The target is a nuclease from Hyphomicrobiales.

Target sequence: MGRSIRFERKRDQKNKQPRKWPATLAVAFTLIFYVSFSSIGKYADTYPVLESGLFKLPSSSDSYAINFAMCGSGRRINCVVDGDTFYLDGHSIRVADIDTPETHQARCSYEANLGSRATRRFIELLNAGPFIVKSIPYRDEDQYGRKLRTVHRNNRSLGAILVAEGLARVWEGHRRSWCMNS

Starting binder sequence: SEEVEEEVRELRDPFKAFLEANPGLTEEQRRAYAYIYMKTLEPFLSDEVFWRLMFEVERELKEVAARQ

A model of the two together, with the target as the first chain:
């Protein structure tokens, strides 16, 4: 159970205290690595992150060819909420490499209009052909229970296309205002 | 912020130094170390520090793999 995910913001304040990483942490990492090194072959199948190179895709044969529309009031199975959030097979997905303007909770008309455009464009991108979904390293869900994933076609992130078109920003770990008053 | 960038550097640099000091590790071993390093730190990191550190760690792993 990933209980620490729900408390990460409280820990943010504790972890912001200026402190040196003590030698004991360095020693602990060395010892943990030694133990893991001795056991790597034994645990490789259990921990996919231990495979060589970049993280392996969950499966390259898990391509999706589904027709998406905006989420309605009914059950959310395969639908788009906004430019960085959609449902796939009933699971809420946060498109982890980008941030798009809010639509429902927009702070200004510019944000609302851009968010609407980003949403329509994301629907178009999802519907343009088969795509695959990749997890990100070290964390499966955000604090809201959404799966953290990136969406790809032909080895290119669909999120990166939205960024290139001015409809999204690269995710930096925090949100930046889309309105003139920063 | 400047504070976030400093924290990220302070956590990235020891990771990078470990990889540089151990060039004989296989890619699987470097990935195992990265996993342990990040999972040990993750509960103590703000969301912003986590994401930036994760990007730095992944970049370092790719750079080392590319030198093979």
């Amino acid at each position: 159970m990933g209980r620490s995910i729900r408390f990460e913001r409280k820990r943010d304040q504790k972890n912001k205290q200026p402190r040196k990483w003590p030698a004991t942490l360095a020693v602990a990492f060395t010892l943990i690595f030694y133990v893991s090194f001795s056991s790597i072959g034994k645990y490789a199948d259990t921990y996919p992150v231990l495979e060589s190179g970049l993280f392996k895709l969950p499966s390259s044969s898990d391509s999706y060819a589904i027709n998406f529309a905006m989420c309605g009031s009914g059950r959310r199975i395969n639908c788009v909420v906004d430019g960085d959030t959609f449902y796939l097979d009933g699971h809420s997905i946060r498109v982890a490499d980008i941030d798009t303007p809010e639509t429902h909770q927009a702070r200004c008309s510019y944000e609302a209009n851009l968010g609407s455009r980003a949403t329509r464009r994301f629907i178009e991108l999802l519907n343009a052909g088969p795509f695959i979904v990749k997890s990100i390293p070290y964390r499966d869900e955000d604090q809201y229970g959404r799966k953290l994933r990136t969406v790809h076609r032909n080895n290119r992130s669909l999120g990166a296309i939205l960024v290139a078109e001015g409809l999204a920003r690269v995710w930096e770990g925090h949100r930046r205002s889309w309105c003139m008053n920063s | 912020s400047e504070e976030v960038e400093e924290e990220v550097r302070e956590l990235r640099d020891p990771f990078k130094a470990f990889l540089e000091a151990n060039p004989g590790l296989t890619e699987e071993q470097r990935r195992a170390y990265a996993y342990i390093y990040m999972k040990t730190l993750e509960p103590f990191l703000s969301d912003e520090v986590f994401w930036r550190l994760m990007f730095e760690v992944e970049r370092e792993l790719k750079e080392v793999a590319a030198r093979q």

All structures and binding outcomes here come from computational prediction, and none has been measured in an experiment.

The first variant, E27S+Y35L+M54L, ranks far worse than the starting design. In the starting binder, Y35 on helix 2 and M54 on helix 3 both rest against target Y138, with M54 also reaching P137, while E27 has no stable partner. The variant cannot be placed reliably on the target. Changing both neighbours of Y138 may undermine the fit there, but the mutations cannot be judged separately. The start remains the running best.

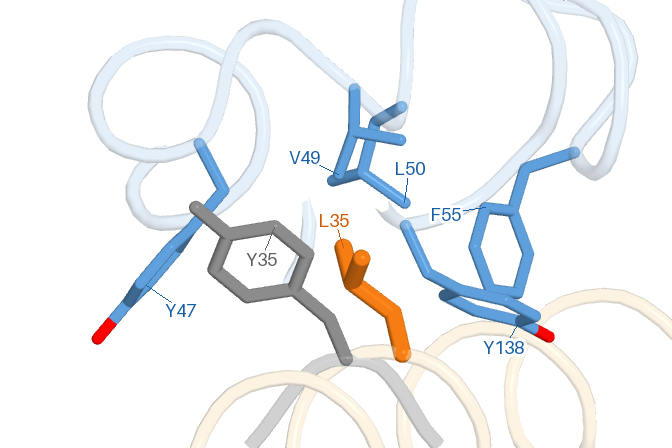
Y35L near target Y47, F55 and Y138, with the old side chain in gray, the new one in orange and target residues in blue. Throughout, dashed lines are the polar contacts of just the one model drawn; a bond that most other predictions lack is treated as absent in the text.

With Y35H+D47E, predicted affinity increases. The binder repositions: H35, a smaller and more polar ring, lies against target F55 where the tyrosine met Y138, and binder A34 now contacts Y138. On helix 3, E47 keeps the salt bridge to target R139 and also reaches Q143, plausibly through its extra methylene. Either mutation could supply the gain, and both enter the running best.

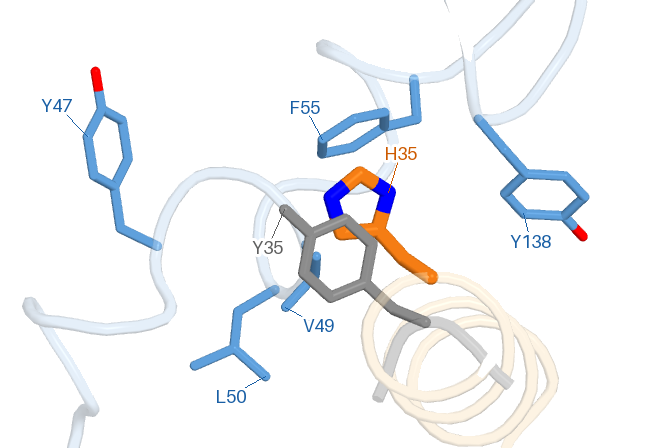
Y35H with target Y47, L50, F55 and Y138.

A32I+E47Q+F50E is predicted to diminish binding sharply. I32 on binder helix 2 makes firmer contact with target L50, but neutral Q47 gives up the salt bridge to target R139. E50 forms its own bridge to that arginine, at the price of the ring that lay against it. As the binder moves, its F18, I36 and F44 lose contacts too. A relocated charge apparently does not make up for these losses, and the variant is dropped.

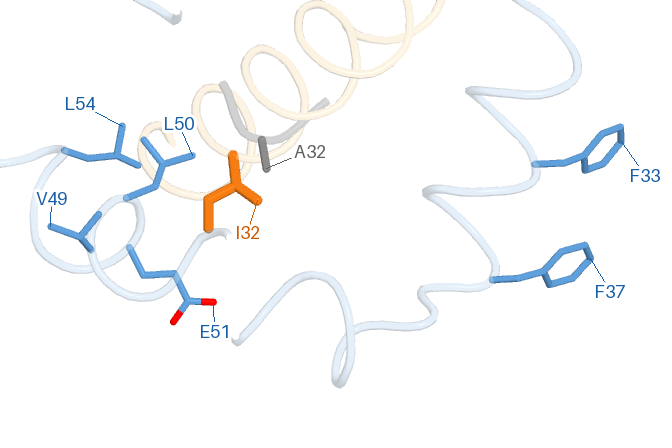
A32I with target F33, F37, L50 and L54.

E6Y+Y33L+M38K also ranks far worse, and yields no dependable model of the complex. Binder E6 has no steady contact to lose. On helix 2, however, Y33 hydrogen-bonds to target T30 and lies against F33, and M38 covers target Y138. Leucine cannot make that hydrogen bond, and lysine brings charge to a nonpolar contact, so either could contribute. None is kept.

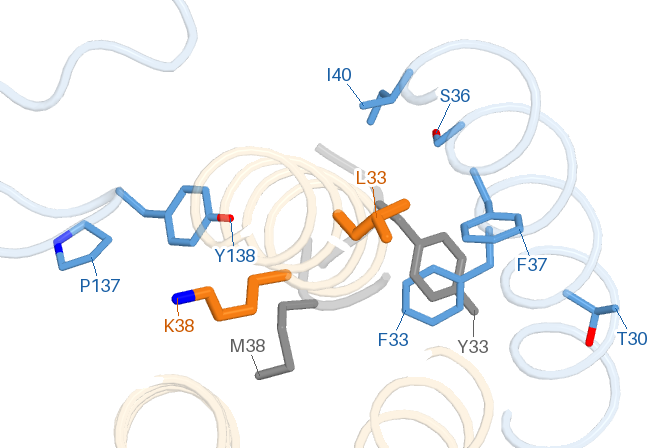
Y33L and M38K with target T30, F33, P137 and Y138.

E10F+Y37F+E42D is predicted to boost binding. On binder helix 1, E10 only grazes target A23, whereas F10 lies against target W21, a broad ring suited to a nonpolar partner. On helix 2, position 37 sheds its hydroxyl and stays in light contact, now with target F29, and the shorter D42 preserves the salt bridge to target R139. In the adjusted pose, binder T40 gains target I32, while binder F18 and I36 lose target Y34 and F33. The new aromatic pairing is a plausible but unisolated cause. All three mutations join the running best.

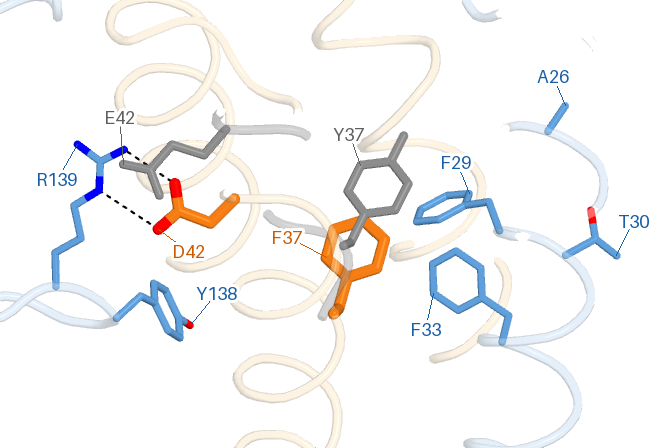
Y37F and E42D with target F29, T30, F33 and R139.

Predicted affinity decreases with E7D+E48Q+E58Q. Shortening E7 on binder helix 1 removes its hydrogen bond to target W21. On helix 3, Q48 still touches target H174 but loses the hydrogen bond, while Q58 retains its predecessor's contacts with target P137 and Y138, hydrogen bond included. The lost bonds or the removal of negative charge may be responsible. The running best stands.

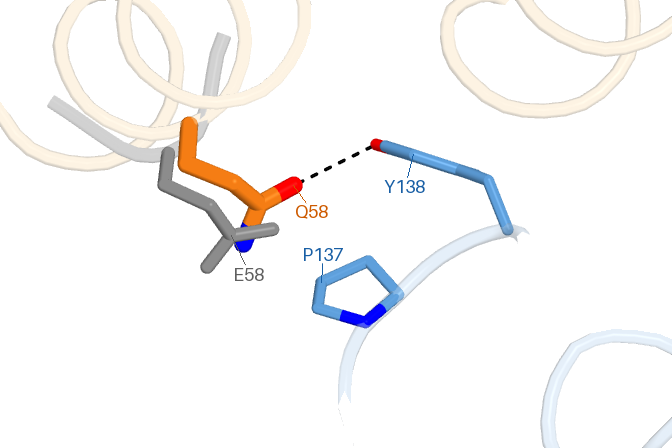
E58Q with target P137 and Y138.

For F10V+L41S, the ranking is far worse. Valine is too short to maintain the binder's contact from position 10 to target W21, and serine removes the light touch that L41 on helix 2 makes with the same ring. Binder T40 also leaves target I32. The result suggests that nonpolar cover for W21 matters, and the variant is discarded.

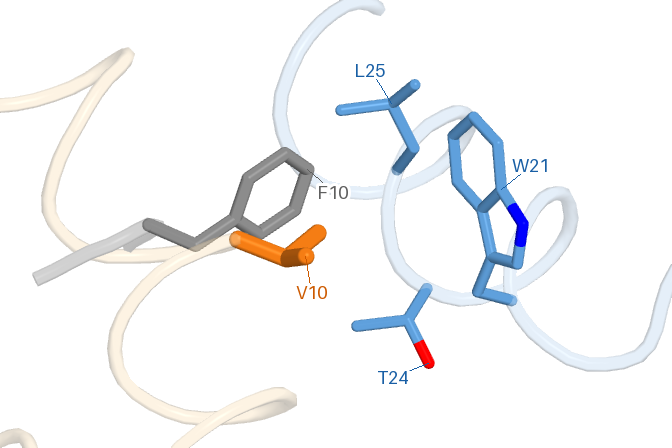
F10V with target W21, T24 and L25.

E48Y leaves predicted affinity about unchanged. The binder's tyrosine gives up the hydrogen bond to target H174 but lies against K16, G173 and H174, and its backbone hydrogen-bonds to that of target N15. Elsewhere, binder F15 gains target F33 and binder M54 loses target P137. These exchanges seem to cancel, and E48 stays.

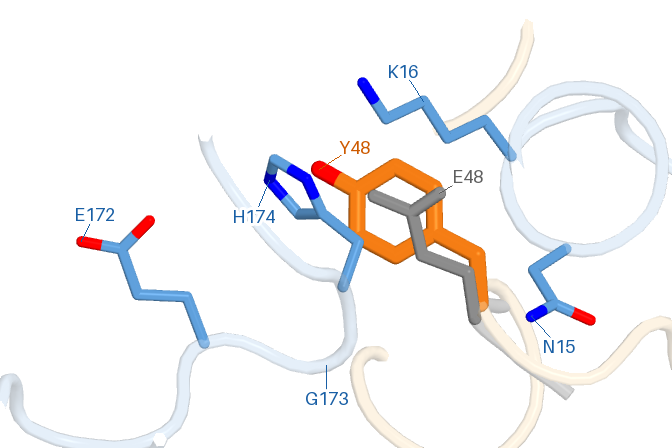
E48Y with target N15, K16, G173 and H174.

F50W is predicted to bind better. Both the old and the new ring on binder helix 3 contact Y138 and R139 in a target loop. The larger indole probably covers them more fully and offers a better face for the arginine's positive charge, which also fits the poor showing of the variant containing F50E. The binder settles differently, bringing its P14 against target F33. This lone mutation accounts for the gain and becomes part of the running best.

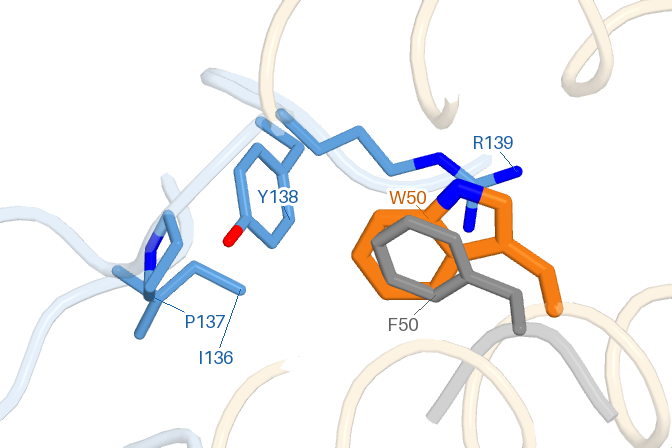
F50W with target I136, P137, Y138 and R139.

The same substitution further along helix 3, F55W, ranks worse. Binder F55 rests on target W171 and E172, whereas tryptophan contacts target D97 and hydrogen-bonds to the W171 backbone. Binder E7, F10 and F18 gain contacts, but P14, T40 and V57 lose their hold on target F33, I32 and Y138, respectively. The larger ring appears to displace the binder from a better fit, so phenylalanine is retained.

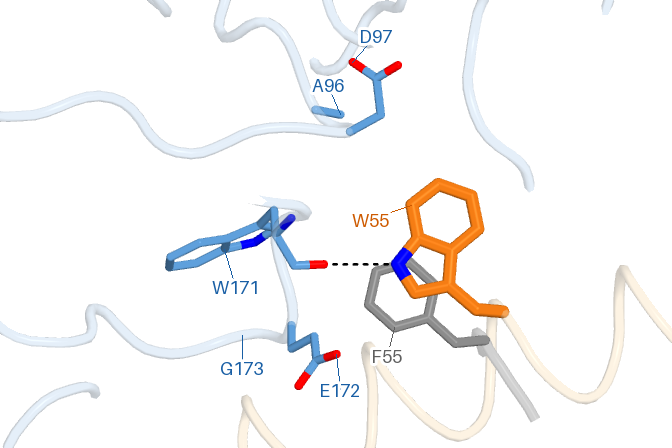
F55W with target D97, W171 and E172.

E28T+R31I+R52L ranks about level with the running best. On binder helix 2, T28 finds target A44 where glutamate had no steady partner, and I31 loses the arginine's faint contacts with target F55 and Y138. On helix 3, L52 trades a hydrogen bond to target H174 for a brush with E172. Binder P14 also leaves target F33. These contacts look dispensable or replaceable, and the variant is not adopted.

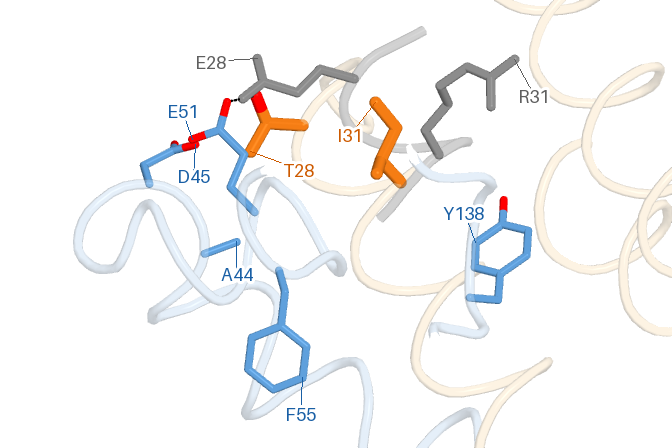
E28T and R31I with target A44, F55 and Y138.

E6K+L11P+K39M is predicted to bind worse. Binder K6 only skims target I5 and R6, and M39 on helix 2, like the lysine before it, sits at the fringe of target Y138. The clearest loss is at binder L11, whose contacts with target W21 and F29 vanish with proline, a residue that may also distort helix 1. New contacts from binder F10 and I36 do not appear to compensate, and the running best is unchanged.

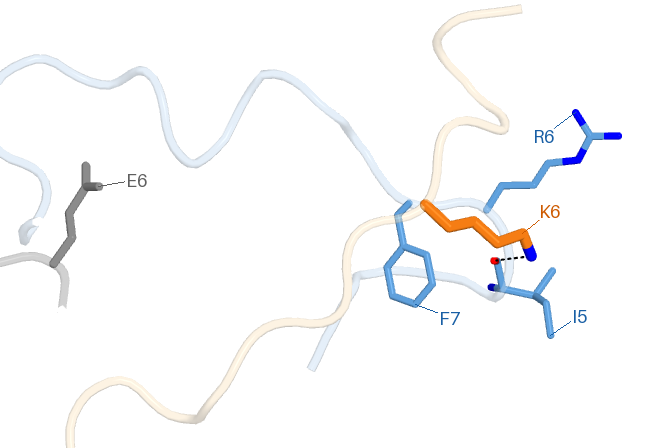
E6K with target I5, R6 and F7, the old binder overlaid on the new pose.

E3D makes little difference to predicted binding. Near the start of binder helix 1, E3 forms a salt bridge with target R19; the shorter aspartate pairs with target K20 and touches P18. Binder T40 moves from target I32 to F33, which binder P14 leaves. This basic stretch seems to accept either acid, and E3 is kept.

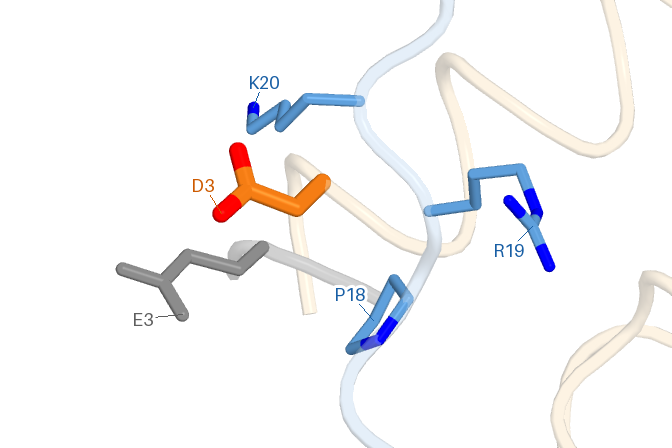
E3D with target P18, R19 and K20.

Predicted affinity falls with F37V+E58D. Binder position 37 now faces target F33, and valine maintains that contact with a smaller side chain. D58 loses the glutamate's contacts with target P137 and Y138, including the hydrogen bond, and neighbouring binder V57 also leaves Y138. Binder E7 gains a hydrogen bond to the target R19 backbone. Insufficient reach at position 58 is a likely factor, though the valine may share the cost. Neither is carried forward.

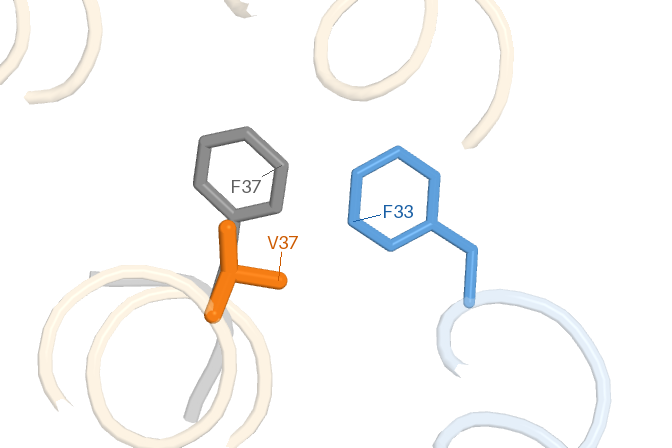
F37V with target F33.

A32P ranks about the same as the running best. Proline on binder helix 2 turns a marginal contact with target F55 into a fuller one. In the altered pose, binder Y33 contacts target F37 and hydrogen-bonds to the G41 backbone, and binder F44 meets target W21. The added contacts do not explain the flat result, although strain from a helical proline might offset them. Alanine stays.

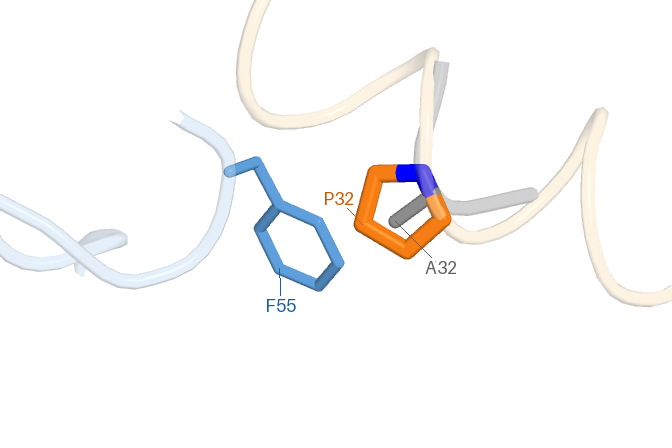
A32P with target F55, the old binder overlaid on the new pose.

F15Y+E28K+E58A is predicted to diminish binding greatly. Y15 on binder helix 1 contacts target F37 where phenylalanine grazed F33, and binder K28 comes only weakly into range of target E51. A58 loses all contact with target P137 and Y138. Binder K39 picks up Y138 and F10 gains target A26, but binder P14, T40 and V57 lose their partners. Every variant that replaces E58 ranks worse, suggesting that both its length and its charge help, though it is never mutated alone. The variant is dropped.

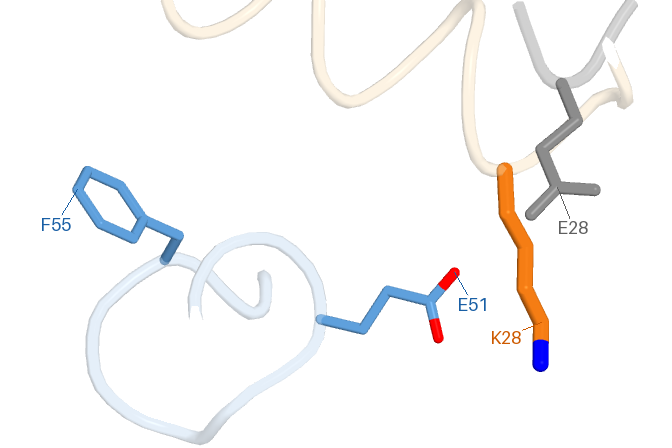
E28K with target E51 and F55.

The best design overall is the F50W variant, carrying E10F+Y35H+Y37F+E42D+D47E+F50W. It ranks far better than the start, and its interface is predicted with confidence.

Final binder sequence: SEEVEEEVRFLRDPFKAFLEANPGLTEEQRRAYAHIFMKTLDPFLSEEVWWRLMFEVERELKEVAARQ

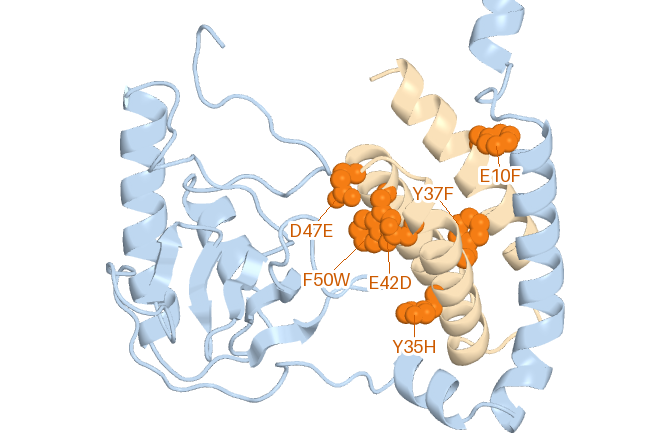
The final complex, with the target in pale blue, the binder in pale orange and side chains that differ from the start as orange spheres.

The predictions favor a binder that surrounds the target's P137–R139 loop. Binder A34, H35, M38, W50, M54 and V57 enclose Y138, and the long, acidic E58 hydrogen-bonds to it. Target R139 is best served by acids at binder 42 and 47 together with a large aromatic at 50, where tryptophan gives the only gain traced to a single mutation. Nearby, binder W51, never varied, lies against target I136, L148, W171 and G173, and phenylalanine suits binder 55 better than tryptophan.

The other side of the interface calls mostly for nonpolar side chains. Binder F10, L11 and L45 cover target W21, supported by E7, while binder P14, F18, Y33, F37, T40 and L41 meet the target helix running from F29 to I40. Binder positions 3, 28, 31, 32, 48 and 52 accept some substitutions without a predicted benefit.

Although most of the evidence comes from combined mutations, the predictions argue against shrinking the side chains around target W21, placing proline at binder 11, or shortening or neutralizing binder E58. They also disfavor replacing the ring at binder 50 with a charge while neutralizing 47, and changing several nonpolar contacts around target Y138 and F33 at once.